# Fitting a nanobody to an allophanate hydrolase domain

The surface this nanobody covers combines strands, loops and short helices, with charged side chains beside small alanines and glycines. It belongs to the target, an allophanate hydrolase C-terminal domain-containing protein from Actinomycetes. Every structure and binding outcome here is a computer prediction, with no laboratory measurement behind it.

Target sequence: MQLIGPAFADVPLLDLAARWCGEPAAEPPPRDGWLDLAVCGAHLSGLPLNHQLLGYGGRLRYRARTAGGYRLFALPGPGVPRPGLVRTGDGPAGGIAVEVWSLPQQAVGALLATIPAPLGLGRLTLDDGRAVTGFIAGPEALQGTDISGYGGWRAYVDPGPHPARDQRVTG

Starting nanobody: DVQLQESGGGLVQAGGSLRLSCAASGSLSSMWEVGWWRQAPGKEREFVARIRRGGSTHLADSVKGRFTISIDSAENTLALQMNRLKPEDTAVYYCFAEGLRAYWGQGTQVTVSS

The two are predicted to dock like this:
């Protein structure tokens, strides 16, 4: 169980019954006026663009991975490095690491206006079968470096099979 | 920084067992995820097994029923028990931990002969 519903008991009755009968609880839906948004790159907690999510009043809901069938590419270009996540049908079976953030609905449009091609939004399938809106990339991302073998952007920014680097984001 | 060091790799005959261990210089129980990946010659690095914070585990279908992943919090080590090994399990196995940073070990070779 990655999340328990809000402390204010917004969890549907069926979810409560499932918990007491030993069934796994489902993730609660987002609040009215809010959307869940999956991020996989520079917007991850602790990374350079996370402040944009926080600035819109966003909150981390849970950490997850995509289903298999996605690949992750390091995109070329100026500015903050970013990945592109593409549904290719053949990515790693363990999926790509994402974080699901809750944002006000109006913030999603504002955020979309700030991201460069080939990035956009689409529906992602998580490794437990749930669908969520998230950052995706168009086919131009395939020209980037395939970094799917790292399992996620955070893992890629500390690349290769060697001891942790001298630099860290936070202690 | 967290440093990860794998041990326990080696040569084993098909059907045999090995136990990999990963010693960490920082608390593994504080990480969001810890696990094992592997890379066979000429192939992409692939997921093997993980434990998420909270204790839930996930194993790749190819190793489910044969491999077991565990953390010893007292020794601060991550282990991978590998049973009924097959030649297809031959690879370099990497210890992995993720929090606000990601950490990889140097890797340990596992070779399964037929």
């Amino acid at each position: 169980m990655q999340l328990i519903g809000p402390a204010f008991a917004d969890v549907p009755l069926l979810d409560l019954a499932a918990r007491w009968c030993g069934e796994p609880a489902a993730e609660p839906p987002p609040r009215d006026g809010w959307l869940d948004l999956a991020v996989c790159g520079a917007h991850l907690s602790g990374l350079p663009l996370n402040h944009q999510l926080l600035g819109y009043g966003g909150r981390l809901r849970y950490r997850a991975r995509t289903a298999g069938g996605y690949r992750l590419f390091a995109l070329p270009g100026p500015g903050v490095p970013r990945p592109g996540l593409v549904r290719t049908g053949d990515g790693p079976a363990g999926g790509i690491a994402v974080e699901v953030w809750s944002l006000p609905q109006q913030a999603v449009g504002a955020l979309l206006a700030t991201i460069p091609a080939p990035l956009g939004l689409g529906r992602l399938t998580l490794d437990d079968g749930r669908a969520v809106t998230g950052f995706i990339a168009g086919p131009e991302a395939l020209q980037g470096t395939d970094i799917s073998g790292y399992g996620g952007w955070r893992a890629y920014v500390d690349p290769g099979p060697h001891p942790a680097r001298d630099q860290r984001v936070t202690g | 920084d967290v440093q990860l060091q794998e041990s326990g790799g080696g040569l084993v005959q098909a059907g045999g067992s090995l136990r990999l261990s990963c010693a960490a210089s920082g608390s593994l129980s504080s990480m969001w995820e810890v696990g094992w990946w592997r890379q066979a010659p000429g192939k992409e690095r692939e997921f093997v097994a993980r434990i998420r914070r909270g204790g839930s585990t996930h194993l790749a279908d190819s190793v489910k029923g044969r491999f077991t992943i565990s953390i010893d919090s007292a020794e601060n080590t991550l282990a991978l028990q590998m049973n009924r090994l097959k030649p297809e399990d031959t690879a370099v196995y990497y210890c992995f931990a993720e929090g606000l940073r990601a950490y990889w070990g140097q890797g340990t070779q596992v070779t399964v002969s037929s």

Numbering runs sequentially along each chain rather than by an antibody scheme. Residues are the nanobody's unless marked as the target's. Each round mutates the baseline, the best design so far.

## The CDR2 arginines and CDR3

Problem: In CDR2, Arg50 and Arg52 both form salt bridges with target Asp127, close to the like charge of target Arg65. Arg50 also hydrogen-bonds to the backbone of target Gly94. Does Arg50Leu with Arg52Leu compromise predicted binding?

Solution: Yes, it does. No reliable pose emerges, probably because leucines cannot replace those polar bonds.

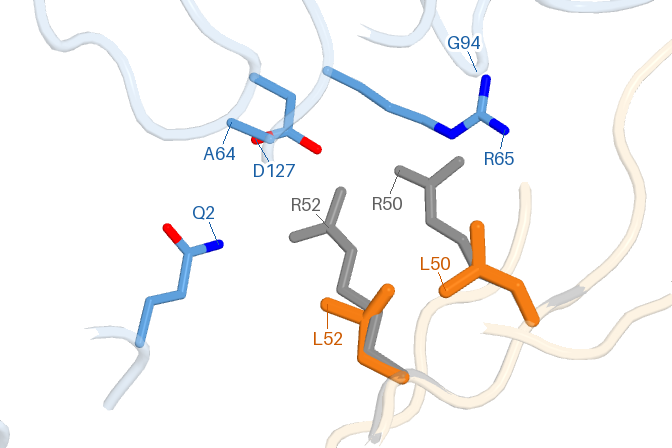
Arg50Leu and Arg52Leu overlaid on the earlier pose near target Arg65, Gly94 and Asp127, with old side chains gray, new ones orange and target residues blue. Dashes in these pictures mark polar contacts in a single prediction; a bond that most other predictions lack is treated as absent in the text.

Problem: Round 2 pairs Arg52Leu with Gly99Asp, at a CDR3 glycine that grazes target Arg154. Which way does predicted affinity shift?

Solution: Neither way appreciably, so the baseline stays. The pose moves, Leu52 makes no lasting contact, and Asp99 forms a backbone hydrogen bond with target Arg154. A gain may be offsetting a loss.

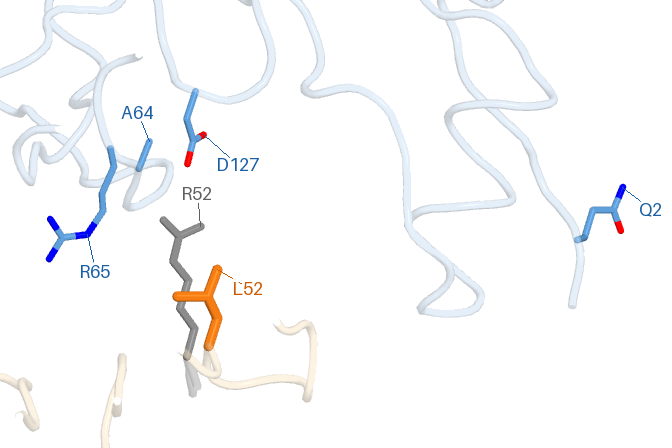
Arg52Leu near target Arg65 and Asp127.

Problem: Leu100 in CDR3 makes a backbone hydrogen bond with target Arg154. Is Leu100Asp a predicted improvement or a regression?

Solution: An improvement, and the new baseline. In a shifted pose, Asp100 keeps that bond and adds a salt bridge to target Arg63. The carboxylate likely helps by giving this positive strand residue a partner.

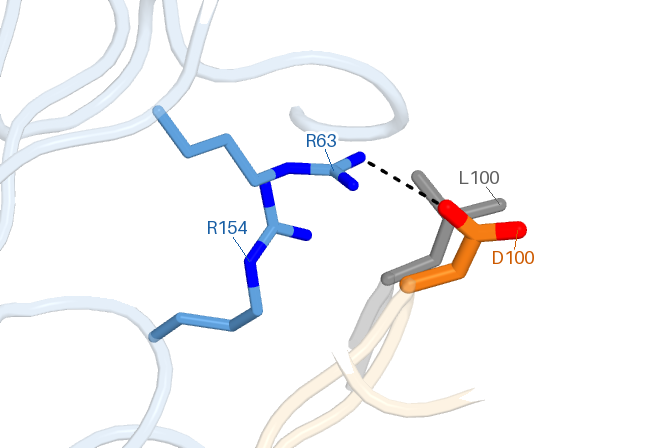
Leu100Asp with target Arg63 and Arg154, the old binder overlaid on the new pose.

## The CDR2 loop

Problem: Gly54 only brushes target Gly22. Does Gly54Ala compromise predicted binding?

Solution: Yes, severely, and the complex has no dependable pose. So faint a contact does not explain the loss.

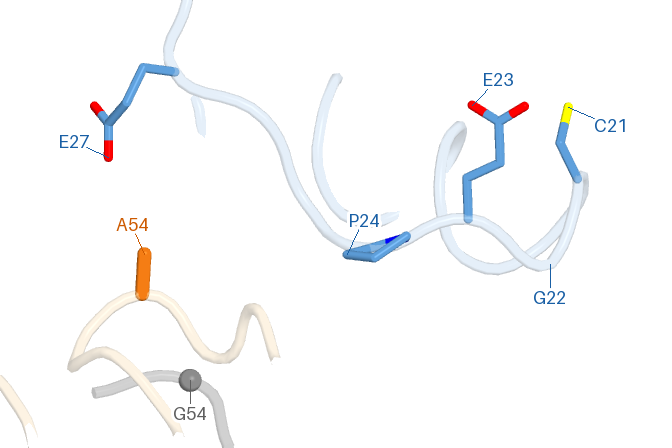
Gly54Ala near target Gly22, Glu23 and Pro24.

Problem: Round 5 combines Gly54His with Ser56Thr, at a serine that skims target Glu23. Where does predicted affinity go?

Solution: Sharply down, with no convincing placement. Neither mutation can be blamed individually.

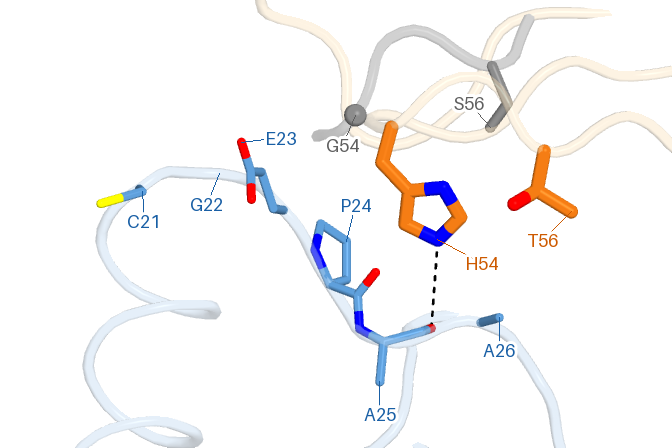
Gly54His and Ser56Thr near target Gly22, Glu23 and Pro24.

## Around the target's charged residues

Problem: Arg50 holds target Asp127 and Gly94, while Glu98 in CDR3 forms a salt bridge with target Arg154. Is Arg50Trp with Glu98Gly a predicted improvement or a regression?

Solution: A large regression, leaving the pose uncertain. Removing two charge pairs together is a plausible cause.

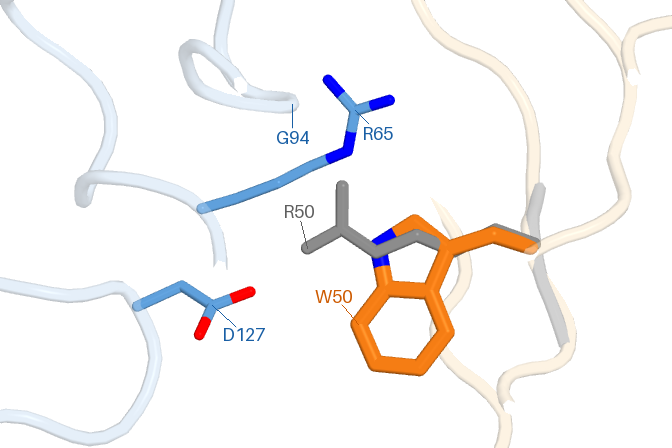
Arg50Trp overlaid on the earlier pose near target Arg65, Gly94 and Asp127.

Problem: Round 7 makes Arg50Ser and Asp100Leu, changing partners of target Asp127 and Arg63 respectively. Does this compromise predicted binding?

Solution: Yes, heavily, and no clear pose forms. Serine is uncharged and probably too short to stand in for arginine, while leucine undoes round 3.

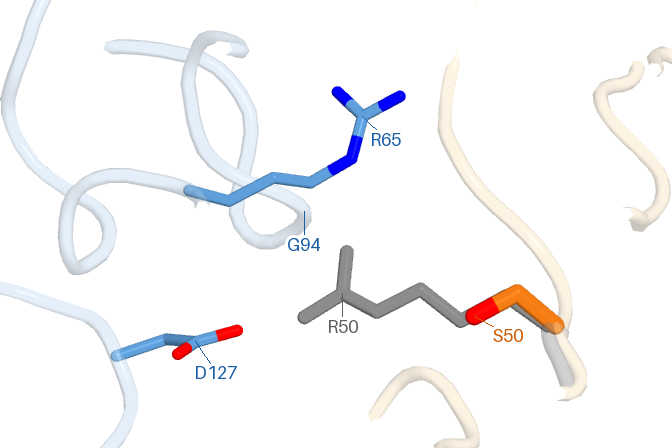
Arg50Ser overlaid on the earlier pose near target Arg65, Gly94 and Asp127.

Problem: Gly99 lightly touches target Arg63 and Arg154, and Ala102 rests against target Arg154 and Ala155. How do Gly99Tyr and Ala102Arg shift predicted affinity?

Solution: Far downward, without a trustworthy pose. The larger side chains may crowd the target's helix, and Arg102 could repel target Arg154.

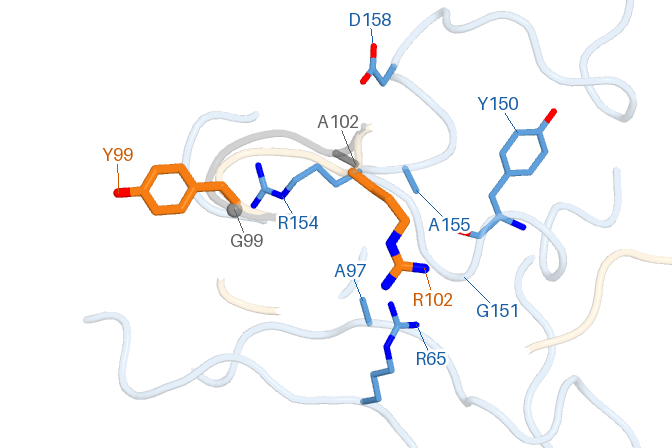
Gly99Tyr and Ala102Arg overlaid on the earlier pose near target Arg154, Ala155 and Asp158.

Problem: Glu33 in CDR1 forms a salt bridge with target Arg65, and Ala102 sits against the helix. Is Glu33Gln with Ala102Thr a predicted improvement or a regression?

Solution: A steep regression, with docking unresolved. Glutamine drops the charge and threonine adds a branch in a close fit, so either could be responsible.

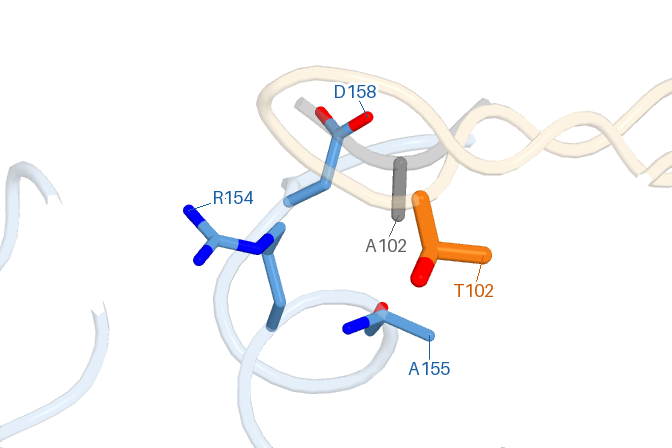
Ala102Thr overlaid on the earlier pose near target Arg154, Ala155 and Asp158.

Problem: Arg52 pairs with target Asp127, and Gly99 grazes target Arg63 and Arg154. Does Arg52Asp with Gly99Asp compromise predicted binding?

Solution: Yes. The pose shifts, Asp52 finds no steady partner, and Asp99 merely brushes target Arg154. This time, apparently, nothing makes up for the lost salt bridge.

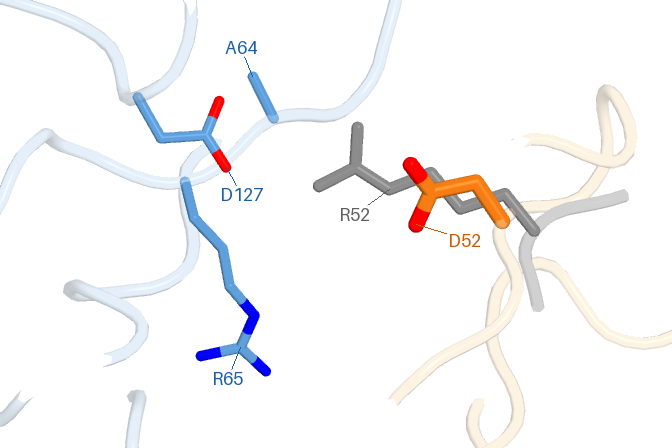
Arg52Asp near target Arg65 and Asp127.

Problem: Arg101 in CDR3 makes glancing contact with target Arg154 and Asp158. Which way does Arg101Trp move predicted affinity?

Solution: Downward. Trp101 lies against target Asp158 in a shifted pose, but an aromatic ring probably suits that acid less than a positive charge does.

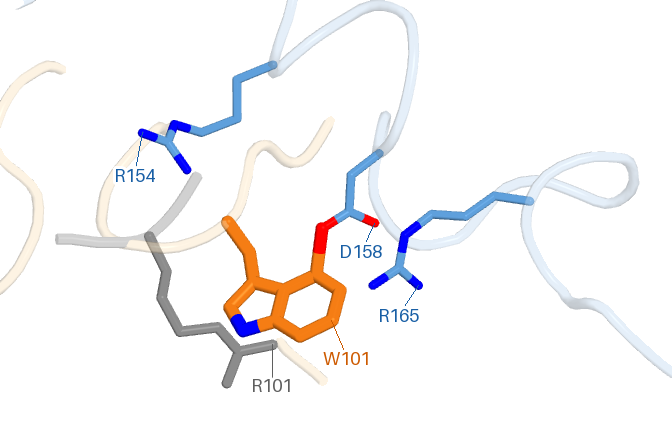
Arg101Trp near target Arg154, Asp158 and Arg165.

Problem: Round 12 changes only Arg50, the partner of target Asp127 and Gly94. Is Arg50His a predicted improvement or a regression?

Solution: A regression. His50 just reaches target Arg65 and Gly94, though framework Trp37 gains packing against target Gly149 and Tyr150. Shorter and mostly neutral, histidine loses the salt bridge and hydrogen bond, which likely explains the drop.

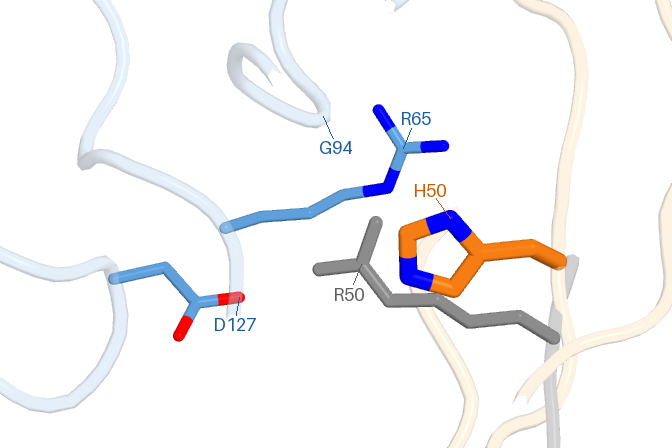
Arg50His near target Arg65, Gly94 and Asp127.

## CDR2 and its neighbours

Problem: Glu33 pairs with target Arg65, and Gly54 skims target Gly22. Does Glu33Asn with Gly54Asp compromise predicted binding?

Solution: Yes, greatly, and no firm pose appears. Asparagine cannot form the salt bridge, but the change at 54 may also contribute.

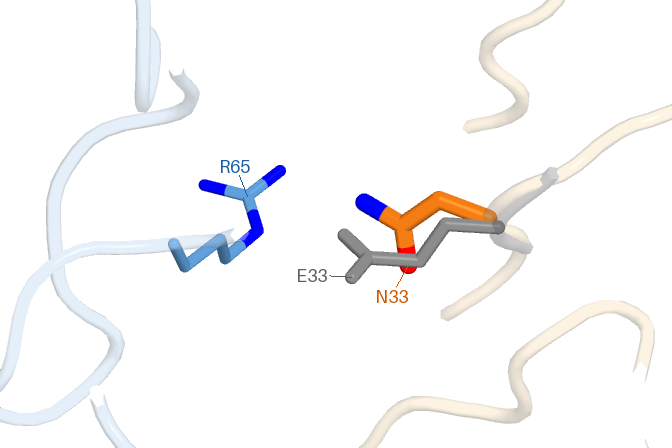
Glu33Asn overlaid on the earlier pose near target Arg65.

Problem: Arg53 has no consistent target contact, and Gly54 only its faint one. Where do Arg53Lys and Gly54Leu take predicted affinity?

Solution: Far lower, with no credible pose. The original contacts offer little explanation.

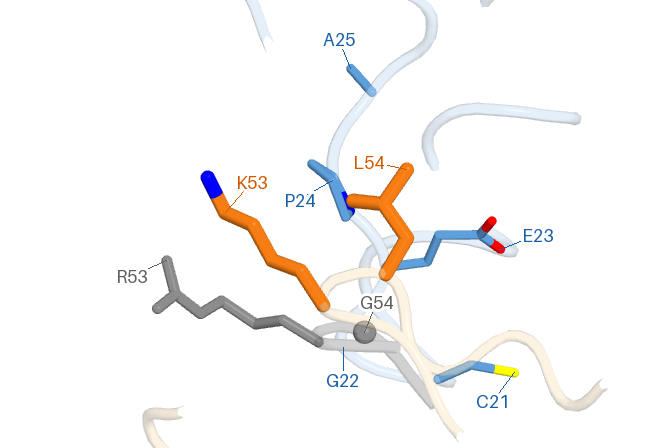
Arg53Lys and Gly54Leu overlaid on the earlier pose near target Gly22, Glu23 and Pro24.

Problem: Arg50 bonds to target Asp127 and Gly94, and Arg101 lies near target Asp158. Is Arg50Gln with Arg101His a predicted improvement or a regression?

Solution: A major regression, and the placement is unreliable. Both mutations strip positive charge from beside a target acid, the likely cost.

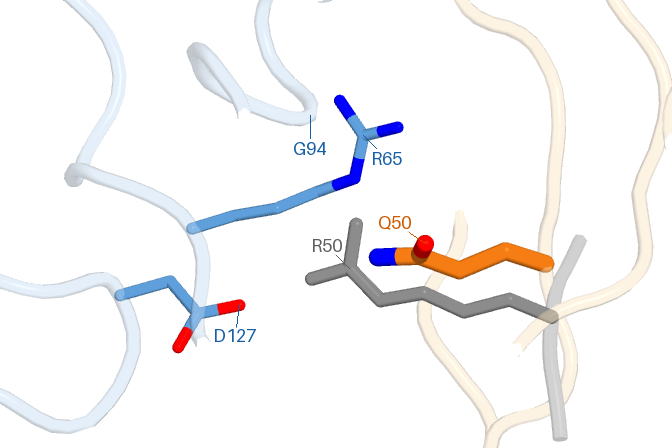
Arg50Gln near target Arg65, Gly94 and Asp127.

Problem: Round 16 combines Gly54Ala, beside target Gly22, with His58Phe, at a CDR2 histidine lacking any steady contact. Does the pair compromise predicted binding?

Solution: No, it is a large improvement, and both mutations enter the baseline. Phe58 packs against target Ala93 and Gly94, while Ala54 makes no stable contact. Framework Phe47 gains contact with target Ala93, and Trp37 with target Pro92 and Gly149. Arg50 loses its hydrogen bond to target Gly94 but moves clear of target Arg65.

Since Gly54Ala alone fared badly, His58Phe makes the difference. Small target residues probably leave a flat surface that a nonpolar ring can cover.

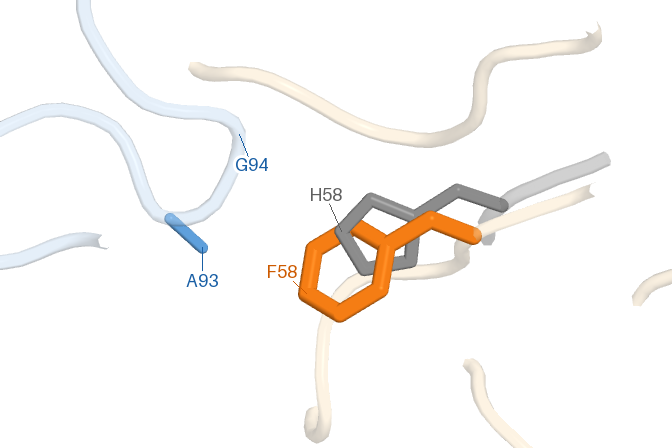
His58Phe with target Ala93 and Gly94.

## The ends of CDR3, and CDR1

Problem: Phe96 leans on target Ala155, while Tyr103 has no regular partner. How do Phe96Thr and Tyr103Met shift predicted affinity?

Solution: Upward, and both join the baseline. Neither new residue holds a target contact. Trp32 gains packing against target Arg65, and Glu98 loses its salt bridge to target Arg154. These changes do not clearly explain the gain, and neither mutation can be credited alone.

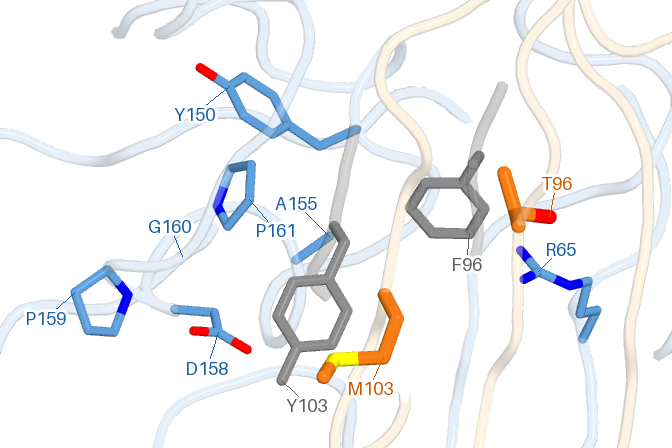
Phe96Thr and Tyr103Met near target Tyr150, Ala155 and Asp158.

Problem: Glu33 and Asp100 form salt bridges with target Arg65 and Arg63 respectively. Is Glu33Asp with Asp100Tyr a predicted improvement or a regression?

Solution: A large regression. Asp33 keeps its salt bridge, but Tyr100 retains only the backbone bond to target Arg154, and Arg50 returns close to target Arg65. Losing the acid at 100 is the likeliest cause, in line with round 3.

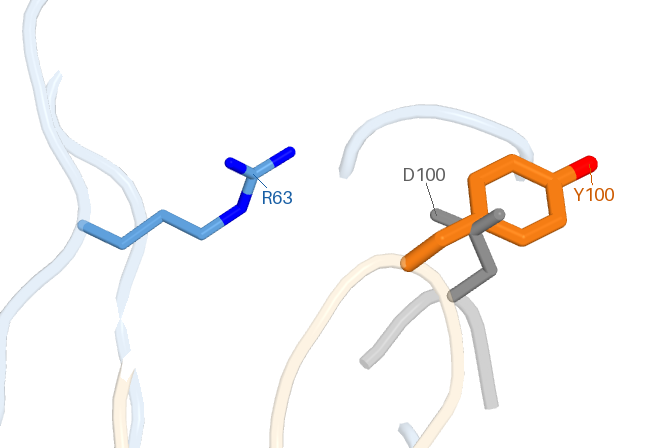
Asp100Tyr near target Arg63.

## What this target wants

The best design comes from round 17 and carries Gly54Ala, His58Phe, Phe96Thr, Leu100Asp and Tyr103Met. Its interface is modelled with confidence, and its predicted binding is far better than the start's.

Final nanobody: DVQLQESGGGLVQAGGSLRLSCAASGSLSSMWEVGWWRQAPGKEREFVARIRRAGSTFLADSVKGRFTISIDSAENTLALQMNRLKPEDTAVYYCTAEGDRAMWGQGTQVTVSS

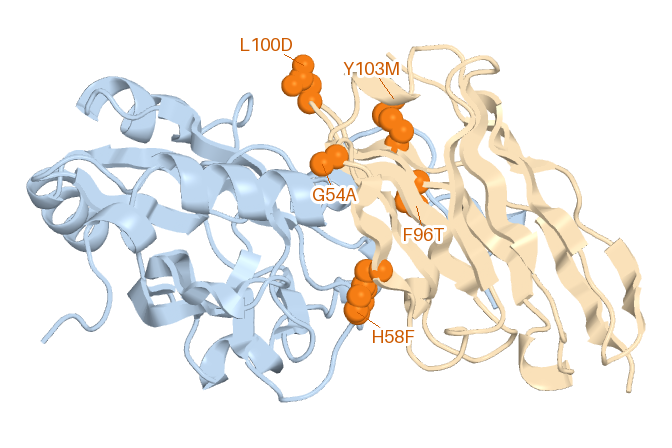
The final complex, with the target pale blue, the nanobody pale orange and side chains that differ from the start as orange spheres.

The predictions favor matched charges. Asp100 faces target Arg63, and Glu33 and Glu98 pair with target Arg65 in the final model. Arg50 and Arg52 meet target Asp127, with stronger evidence for Arg50, and Arg101 reaches target Asp158.

They also favor aromatic cover for the target's small residues: Phe58 and Phe47 over target Ala93 and Gly94, and Trp37 against target Pro92 and Gly149. Trp32 and Trp104 add packing but were never varied. Position 102 probably suits a small side chain against the helix, although it was only changed in pairs.

The predictions argue against neutralizing positions 33, 50, 100 or 101, and against replacing Gly54 without the support of Phe58.